Side-chain swaps in a minibinder against a Weissella MmcQ/YjbR protein

The target is an MmcQ/YjbR family DNA-binding protein from Weissella, and the sequence used here may represent a single domain of it.

Target sequence: MNEKQLIKLIEVETDAYLSYPFNKPGVNSTIKWSVLKHQKNDKILAMVYVKDEELLMNVKLLPEHSESLRMLKGVEPGYHMNKKYWSTIAINNTELTLTELKNIIKESYELTR

Starting minibinder, 63 residues: MRRYTREEIRRLAREAERRFYEAAAAGSPLAERYQLAWMLLQSALDDDELEDYEYVMRAVERQ

Predicted complex (target, then binder):
């Protein structure tokens, strides 16, 4: 799965809109953050980015769910997010199935509503 | 872990945003640090705990 496919999956499952915060000239970050937000309240429900050539997604989960998912390959505490709730998933290097990824995206949508 | 009120998190997020725009206007490499601090604070906006408090404090230094 590539970055565009992942962003589209999130948009279809949650009706989120895509934003790029702080995309000003003169900020030469090595990471371009694609931030998916709720249309009604502008809260962040997911972040998509490439780091060290890995496609990554940050999502919010219930604390027990987030903790249990971190036992899986390719799931780490949320990179630059509140780690009690947020996990980072290496989309192409995890044991999670597509169905499980969709459910995880929907959980993040419900927790951030 | 440290506990924050929602008001404290919002205040710190506004400071990080202010420092980001100041650093970006100056062409400072610190702009990215403030952007990441803002993301962390936004991710915790409705939460009762913030696990990366030290990262936030280092990013939003006192002047």
């Amino acid at each position: 799965m590539n970055e565009k496919q992942l962003i589209k999956l999130i948009e279809v499952e949650t009706d989120a809109y895509l934003s790029y915060p702080f995309n000003k000239p003169g900020v030469n970050s090595t990471i371009k953050w694609s931030v998916l937000k709720h249309q009604k309240n502008d809260k962040i429900l997911a972040m998509v980015y490439v780091k060290d050539e890995e496609l990554l997604m940050n999502v919010k989960l219930l604390p027990e769910h987030s903790e249990s998912l971190r036992m899986l390959k390719g799931v780490e505490p949320g990179y630059h997010m509140n780690k009690k709730y947020w996990s980072t998933i290496a989309i192409n290097n995890t044991e999670l199935t597509l169905t499980e990824l969709k459910n995880i995206i929907k959980e993040s949508y419900e927790l951030t509503r | 872990m440290r506990r924050y009120t929602r008001e404290e998190i919002r205040r710190l997020a506004r400071e990080a945003e202010r420092r980001f725009y100041e650093a970006a206007a100056a062409g400072s490499p610190l702009a990215e640090r403030y952007q990441l601090a803002w993301m962390l604070l936004q991710s915790a906006l409705d939460d009762d705990e913030l696990e990366d408090y030290e990262y936030v404090m280092r990013a939003v230094e006192r002047q």

The site combines aromatic and aliphatic target residues, including F22, W33, I44, M47, H80, M81 and W86, with the lysines K24, K43, K60 and K84. The starting binder meets it mainly through helix 2. Binder helix 1 adds F20 and Y21 against the target loop around F22, and an acidic stretch at the end of helix 2 and in the following loop pairs with several of the lysines.

Every structure and binding outcome described here is computed rather than measured. Each candidate is made from the best design so far and compared with it.

Candidate 1. F20V, in helix 1, is predicted to be neutral. The binder's phenylalanine rests against target F22 and V27, while the smaller valine reaches only F22. Elsewhere, binder E17 picks up target F22, binder A24 meets target V27, and binder E32 hydrogen-bonds to target T30. These additions may make up for the missing ring. The starting design stays in place.

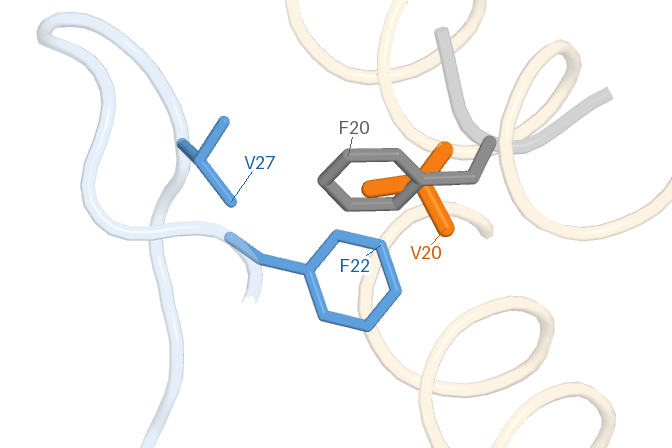
F20V beside target F22 and V27, with the old side chain in gray, the new one in orange and target residues in blue. Each close-up shows one of several predicted models, with close polar atoms joined by dashes; the text counts only contacts that most of the models share.

Candidate 2. M39L, in helix 2, ranks about level with the starting design. Leucine lies against target W33 and M47 just as methionine does, which suggests that this nonpolar patch accepts more than one hydrophobic shape. Binder Y21 and Q35 gain hydrogen bonds, while the binder loop loses a salt bridge to target K84 and a hydrogen bond to target N82. The swap is not kept.

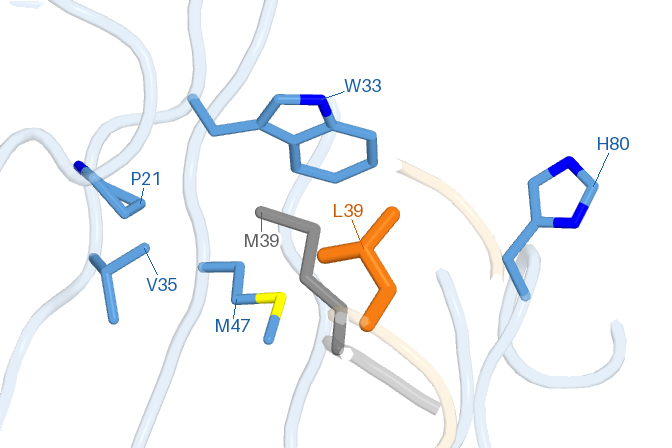
M39L with target P21, W33, V35, M47 and H80.

Candidate 3. With Y55T, in helix 3, the design is about as likely to bind as before, by the model. Neither tyrosine nor threonine keeps a consistent contact with the target in this pose, so removing the ring has little at the interface to disturb. Y55 stays.

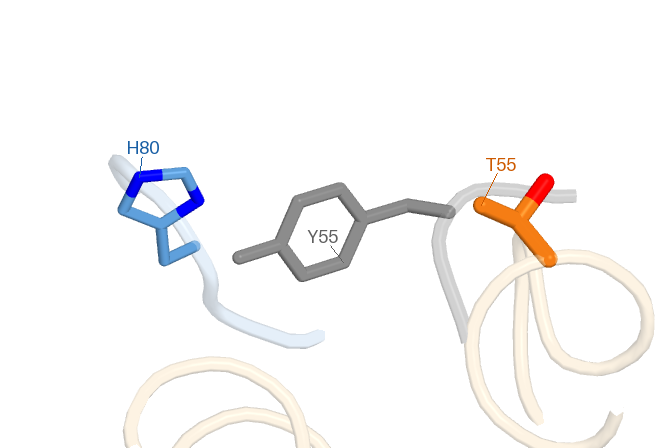
Y55T shown with target H80.

Candidate 4. Y21W, in helix 1, makes no appreciable difference in silico. The tyrosine touches target F22 and K24, whereas tryptophan keeps only K24, so the larger ring finds no additional partner. Binder E32 gains a hydrogen bond to target T30, and binder D48 loses its salt bridge to target K84. The swap is set aside.

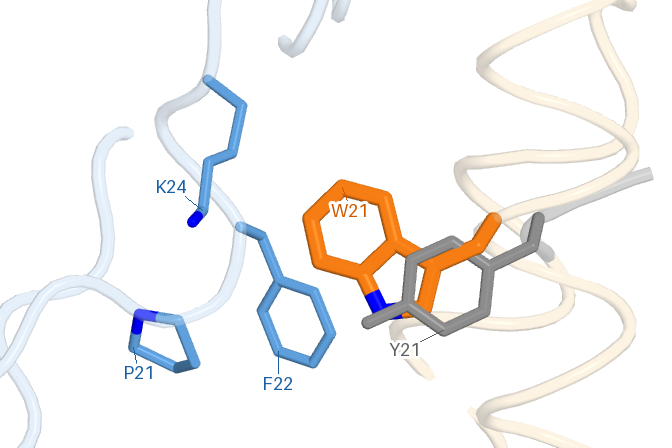
Y21W next to target P21, F22 and K24.

Candidate 5. S43I+D52P, in helix 2 and the loop after it, ranks about the same as the starting design. Binder S43 touches target M81 and W86 and makes hydrogen bonds with N82 and W86. Isoleucine gives up those bonds, keeps the packing and adds target M47. Binder D52 only grazes target K83, and proline has no lasting contact there. The pose shifts, moving binder F20 from target F22 and V27 to K24 and breaking the backbone hydrogen bond between binder L40 and target H80. Added packing may be offsetting lost hydrogen bonds, but the effects of the two swaps cannot be separated. Neither is carried forward.

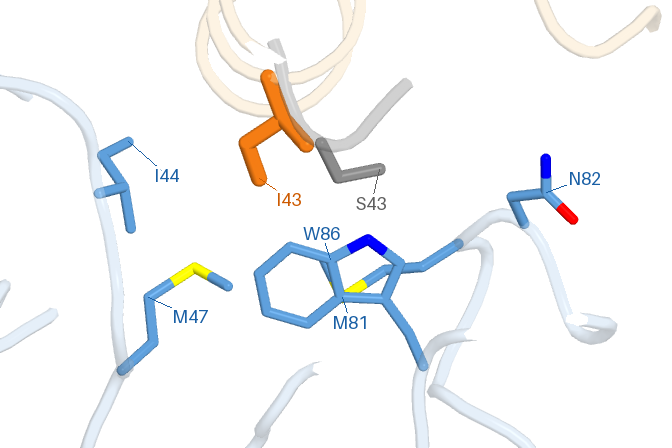
S43I among target I44, M47, M81, N82 and W86.

Candidate 6. The prediction for E51D, in the loop after helix 2, is neutral. The glutamate lies along target K83 and K84, with its backbone hydrogen-bonded to target N82. Aspartate has the same charge on a shorter side chain and only brushes these residues, while binder E32 gains a hydrogen bond to target T30. The contacts at binder position 51 seem to contribute little, or to be easily replaced. The design is left unchanged.

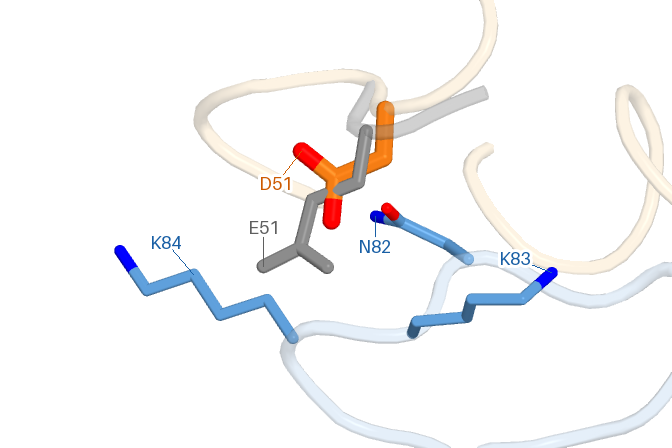
E51D alongside target N82, K83 and K84.

Candidate 7. A24W, in helix 1, performs on a par with the starting design in silico. Alanine scarcely reaches target V27, whereas tryptophan lies against G26 and V27 and hydrogen-bonds to the backbone of N28. The extra contact brings no predicted gain, perhaps because this target loop offers little shelter for a large ring. The swap is not adopted.

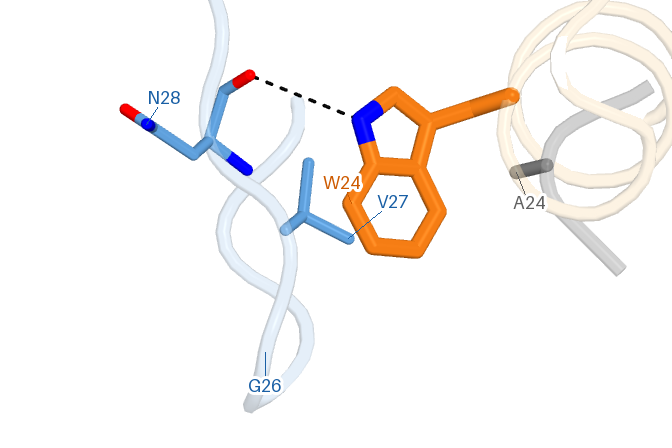
A24W by target G26, V27 and N28.

Candidate 8. M39I+D47N, both in helix 2, ranks better than the starting design. Isoleucine keeps the methionine's contacts with target W33 and M47 and adds F22. Binder D47 has a salt bridge to target K60 and contacts with N82 and Y85; the uncharged asparagine instead sits against target I44 and hydrogen-bonds to its backbone, a role that suits an amide. The binder also shifts, bringing its L36 onto target Y79 and its Q42 onto target F22, while its F20 leaves F22. The pair may seat helix 2 more favorably, though neither swap can be credited alone. This becomes the best design so far.

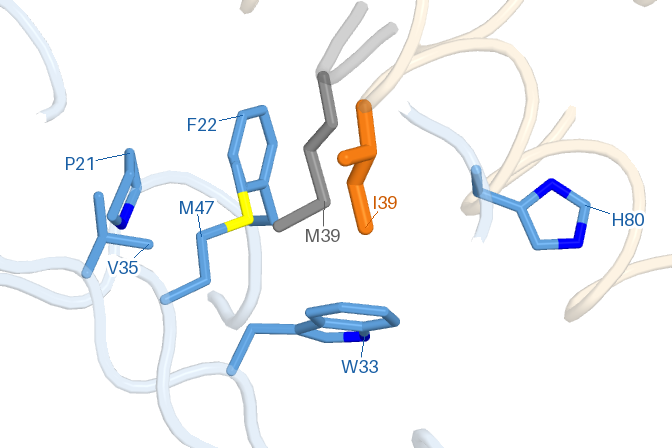
M39I with target P21, F22, W33, V35, M47 and H80.

Candidate 9. Y55R, in helix 3, underperforms the best design so far in silico. In the shifted pose, binder Y55 leans on target N82 and K83, and arginine holds no stable contact in its place. New contacts from binder Q35 and W38 do not compensate. Losing the ring plausibly costs more now than in candidate 3, where it was not engaged, and a positive charge may also be unwelcome near the target's lysines. The tyrosine is retained.

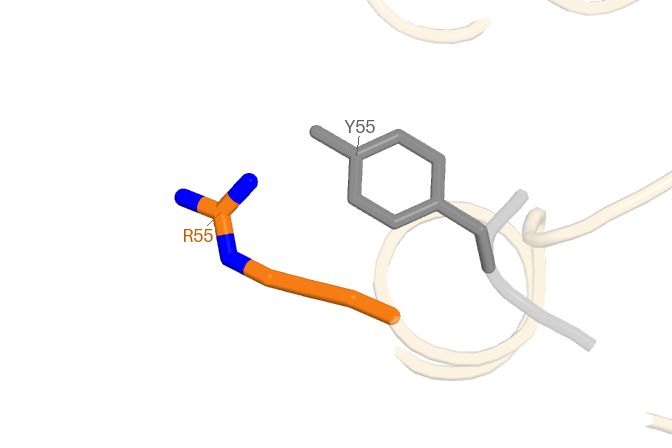
Y55R with the old binder laid onto the new pose, where no target residue is near enough to be drawn.

Candidate 10. L36E, in helix 2, makes the design far more likely to bind, by the model. Leucine contacts target W33, Y79 and H80, while glutamate keeps only H80. Its neighbors take over the other partners: binder E32 hydrogen-bonds to Y79 and binder Q35 settles against W33. In helix 1, Y21 gains a hydrogen bond to the backbone of target K24, and F20 leaves target V27. The benefit may come from this rearrangement, or from added negative charge facing a lysine-rich site, although E36 shows no salt bridge. The swap is carried forward.

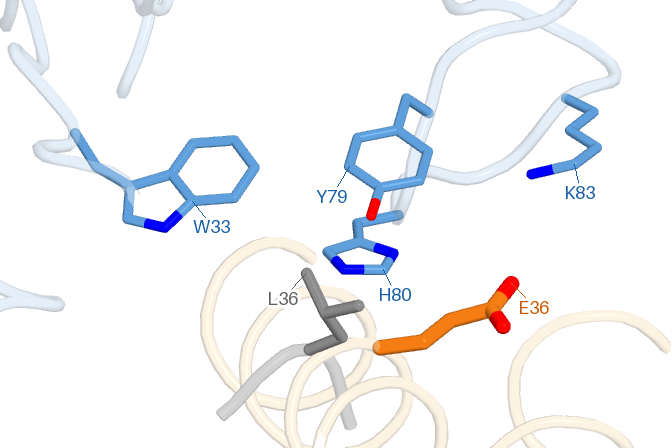
L36E with target W33, Y79, H80 and K83.

Candidate 11. S43M+E51V, in helix 2 and the following loop, is predicted to be beneficial. In the current pose, binder S43 only skims target I44, M47 and M81, whereas the long, flexible methionine nestles against I44, M81 and W86. Binder position 51 has no persistent contact before or after. Binder Y21 gains a hydrogen bond to the backbone of target F22, while the losses include binder I39 against target M47 and binder Y55 against target N82. Filling the hydrophobic patch is the likeliest explanation, though M43 is not tested alone. Isoleucine gives no gain there in candidate 5, so shape, pose or the accompanying swap probably matters too. Both swaps are kept.

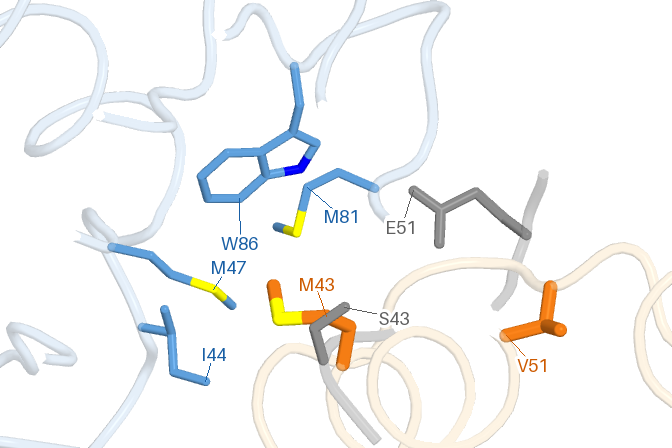
S43M+E51V shown with target I44, M47, M81 and W86.

Candidate 12. L40V, in helix 2, ranks far worse than the best design so far. Leucine presses against target M81, but valine loses that contact and makes only a glancing one with H80. Binder Y21 also loses its hydrogen bond to target F22, while the backbone of binder L50 gains one to target N82. Hydrophobicity alone appears insufficient here: valine is probably too short, and its beta-branched shape is less suited to a helix. L40 stays.

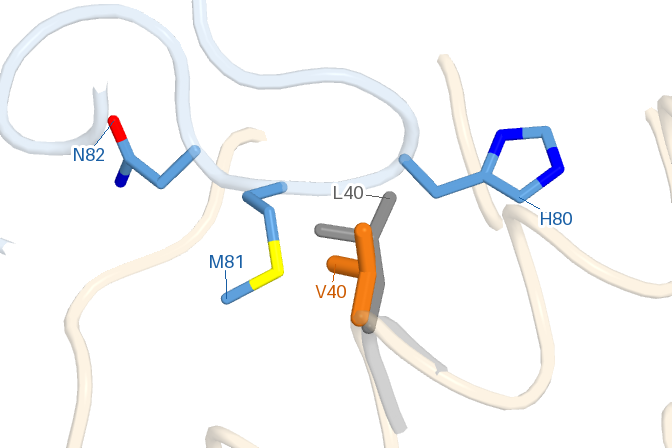
L40V near target H80, M81 and N82.

Candidate 13. T5S+Q42V leaves the ranking essentially unchanged. Binder position 5, in a loop near the N-terminus, does not engage the target with either side chain. In helix 2, valine lies against target F22 as glutamine does, suggesting that this contact does not need the amide. Neither swap is taken up.

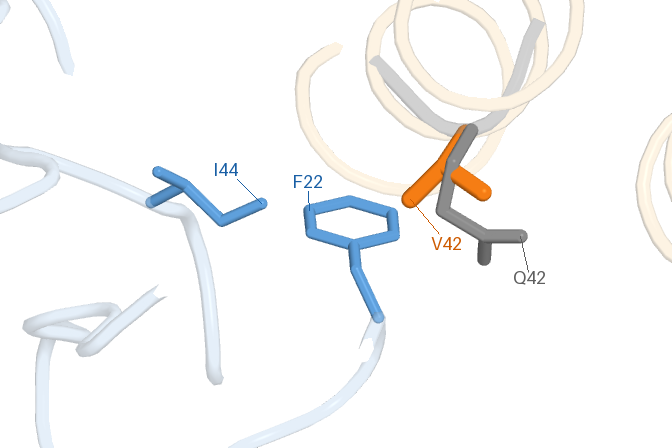
Q42V beside target F22 and I44.

Candidate 14. M43S+L45I, both in helix 2, is predicted to be strongly deleterious. The model can no longer place the binder reliably, so new contacts cannot be read. Beforehand, binder M43 rests on target I44, M81 and W86, while L45 has no regular target partner. Loss of the methionine packing is a plausible cause and agrees with candidate 11, but isoleucine at 45 could also disturb the binder's own fold. Both swaps are dropped.

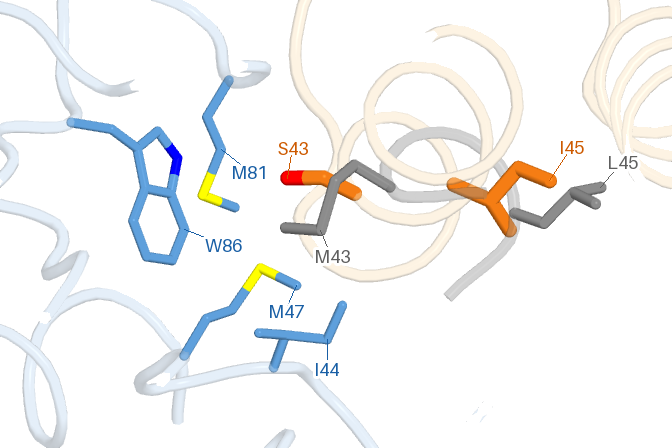
M43S+L45I with target I44, M47, M81 and W86.

Candidate 15. With E36S, in helix 2, the design is less likely to bind, by the model. Serine keeps the glutamate's contact with target H80 and even adds a hydrogen bond to it, so the contacts do not explain the decline. Since glutamate fares better than both leucine and serine, its negative charge may matter more than polarity alone. E36 is retained.

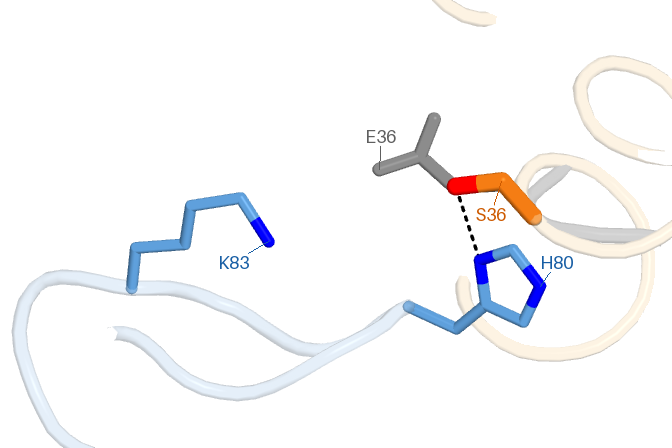
E36S next to target H80 and K83.

Candidate 16. Y21F+Q35I, in helices 1 and 2, underperforms by a wide margin in silico, and its placement on the target is too uncertain to interpret. In the best design so far, binder Y21 lies against target K24 and V27 and hydrogen-bonds to the backbone of F22 and K24. Binder Q35 touches target W33 and H80 and hydrogen-bonds to the histidine. The swaps remove the tyrosine hydroxyl and the glutamine amide, so lost hydrogen bonding is a reasonable inference, although either swap could be responsible. Neither is kept.

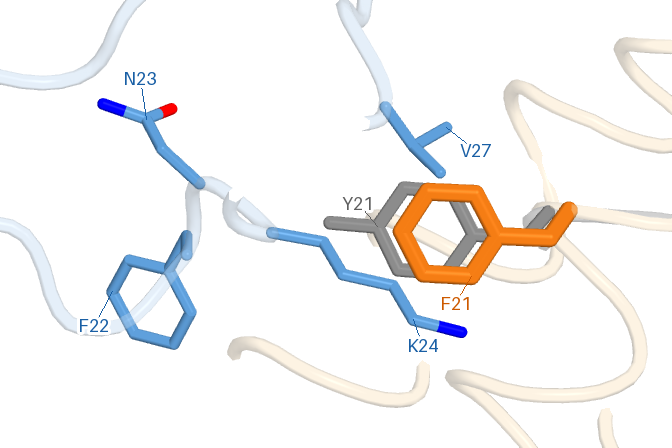
Y21F, with the variant laid onto the earlier design's pose, beside target F22, N23, K24 and V27.

Candidate 17. E32H, in helix 2, is predicted to be neutral. The glutamate rests against target Y79 and H80, and histidine makes only faint contact with them. Neither the charge nor the closer fit at this position appears essential. The swap is not carried forward.

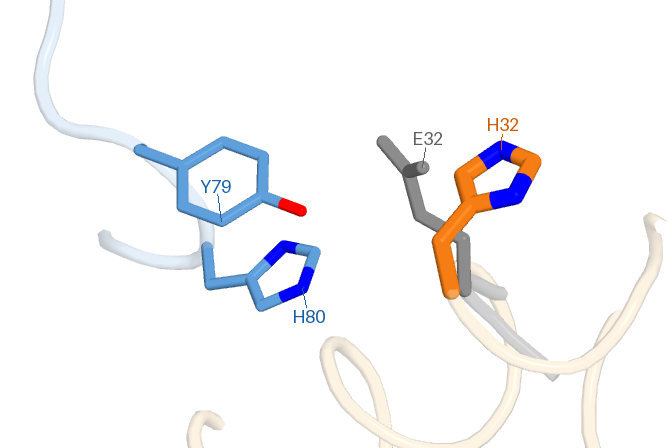
E32H with target Y79 and H80.

The best design overall is candidate 11, which carries L36E+M39I+S43M+D47N+E51V. It ranks far better than the starting design, and its interface is predicted with confidence.

Final sequence: MRRYTREEIRRLAREAERRFYEAAAAGSPLAERYQEAWILLQMALDNDELVDYEYVMRAVERQ

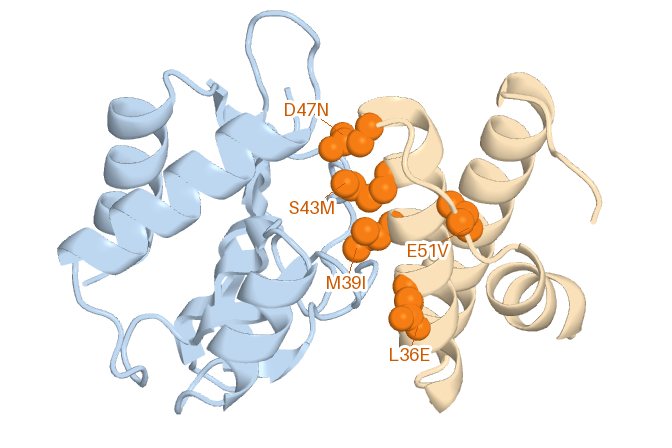
The whole final complex, with the target in pale blue, the binder in pale orange and the side chains that differ from the start as orange spheres.

Against this target, the predictions favor a binder whose helix 2 presents a hydrophobic center with enough reach. Binder I39 meets target F22, W33 and H80, binder L40 meets target M81, and binder M43 spans target I44, M81 and W86. Binder W38 and Q42 add packing against target F22, with valine tolerated at 42.

Around that center, the favored side chains are polar. They include a tyrosine at binder position 21 that hydrogen-bonds to the target loop backbone, a glutamine at 35 and a glutamate at 36 beside target H80, and an asparagine at 47 against the backbone of target I44. Binder D48 and E49 pair with target K43 and K60, although neither acid is varied. Single swaps support E36 and L40, and Y55 in the pose of candidate 8, while the case for Y21, Q35, I39, M43 and N47 rests on paired swaps.

The predictions argue against shortening L40 to valine, placing leucine or serine at 36, or putting arginine at 55, and strongly against Y21F+Q35I and M43S+L45I. Extra bulk in helix 1, at 21 or 24, brings no predicted gain in the starting pose. What the model favors is well-fitted nonpolar packing along helix 2, flanked by hydrogen-bonding and acidic side chains.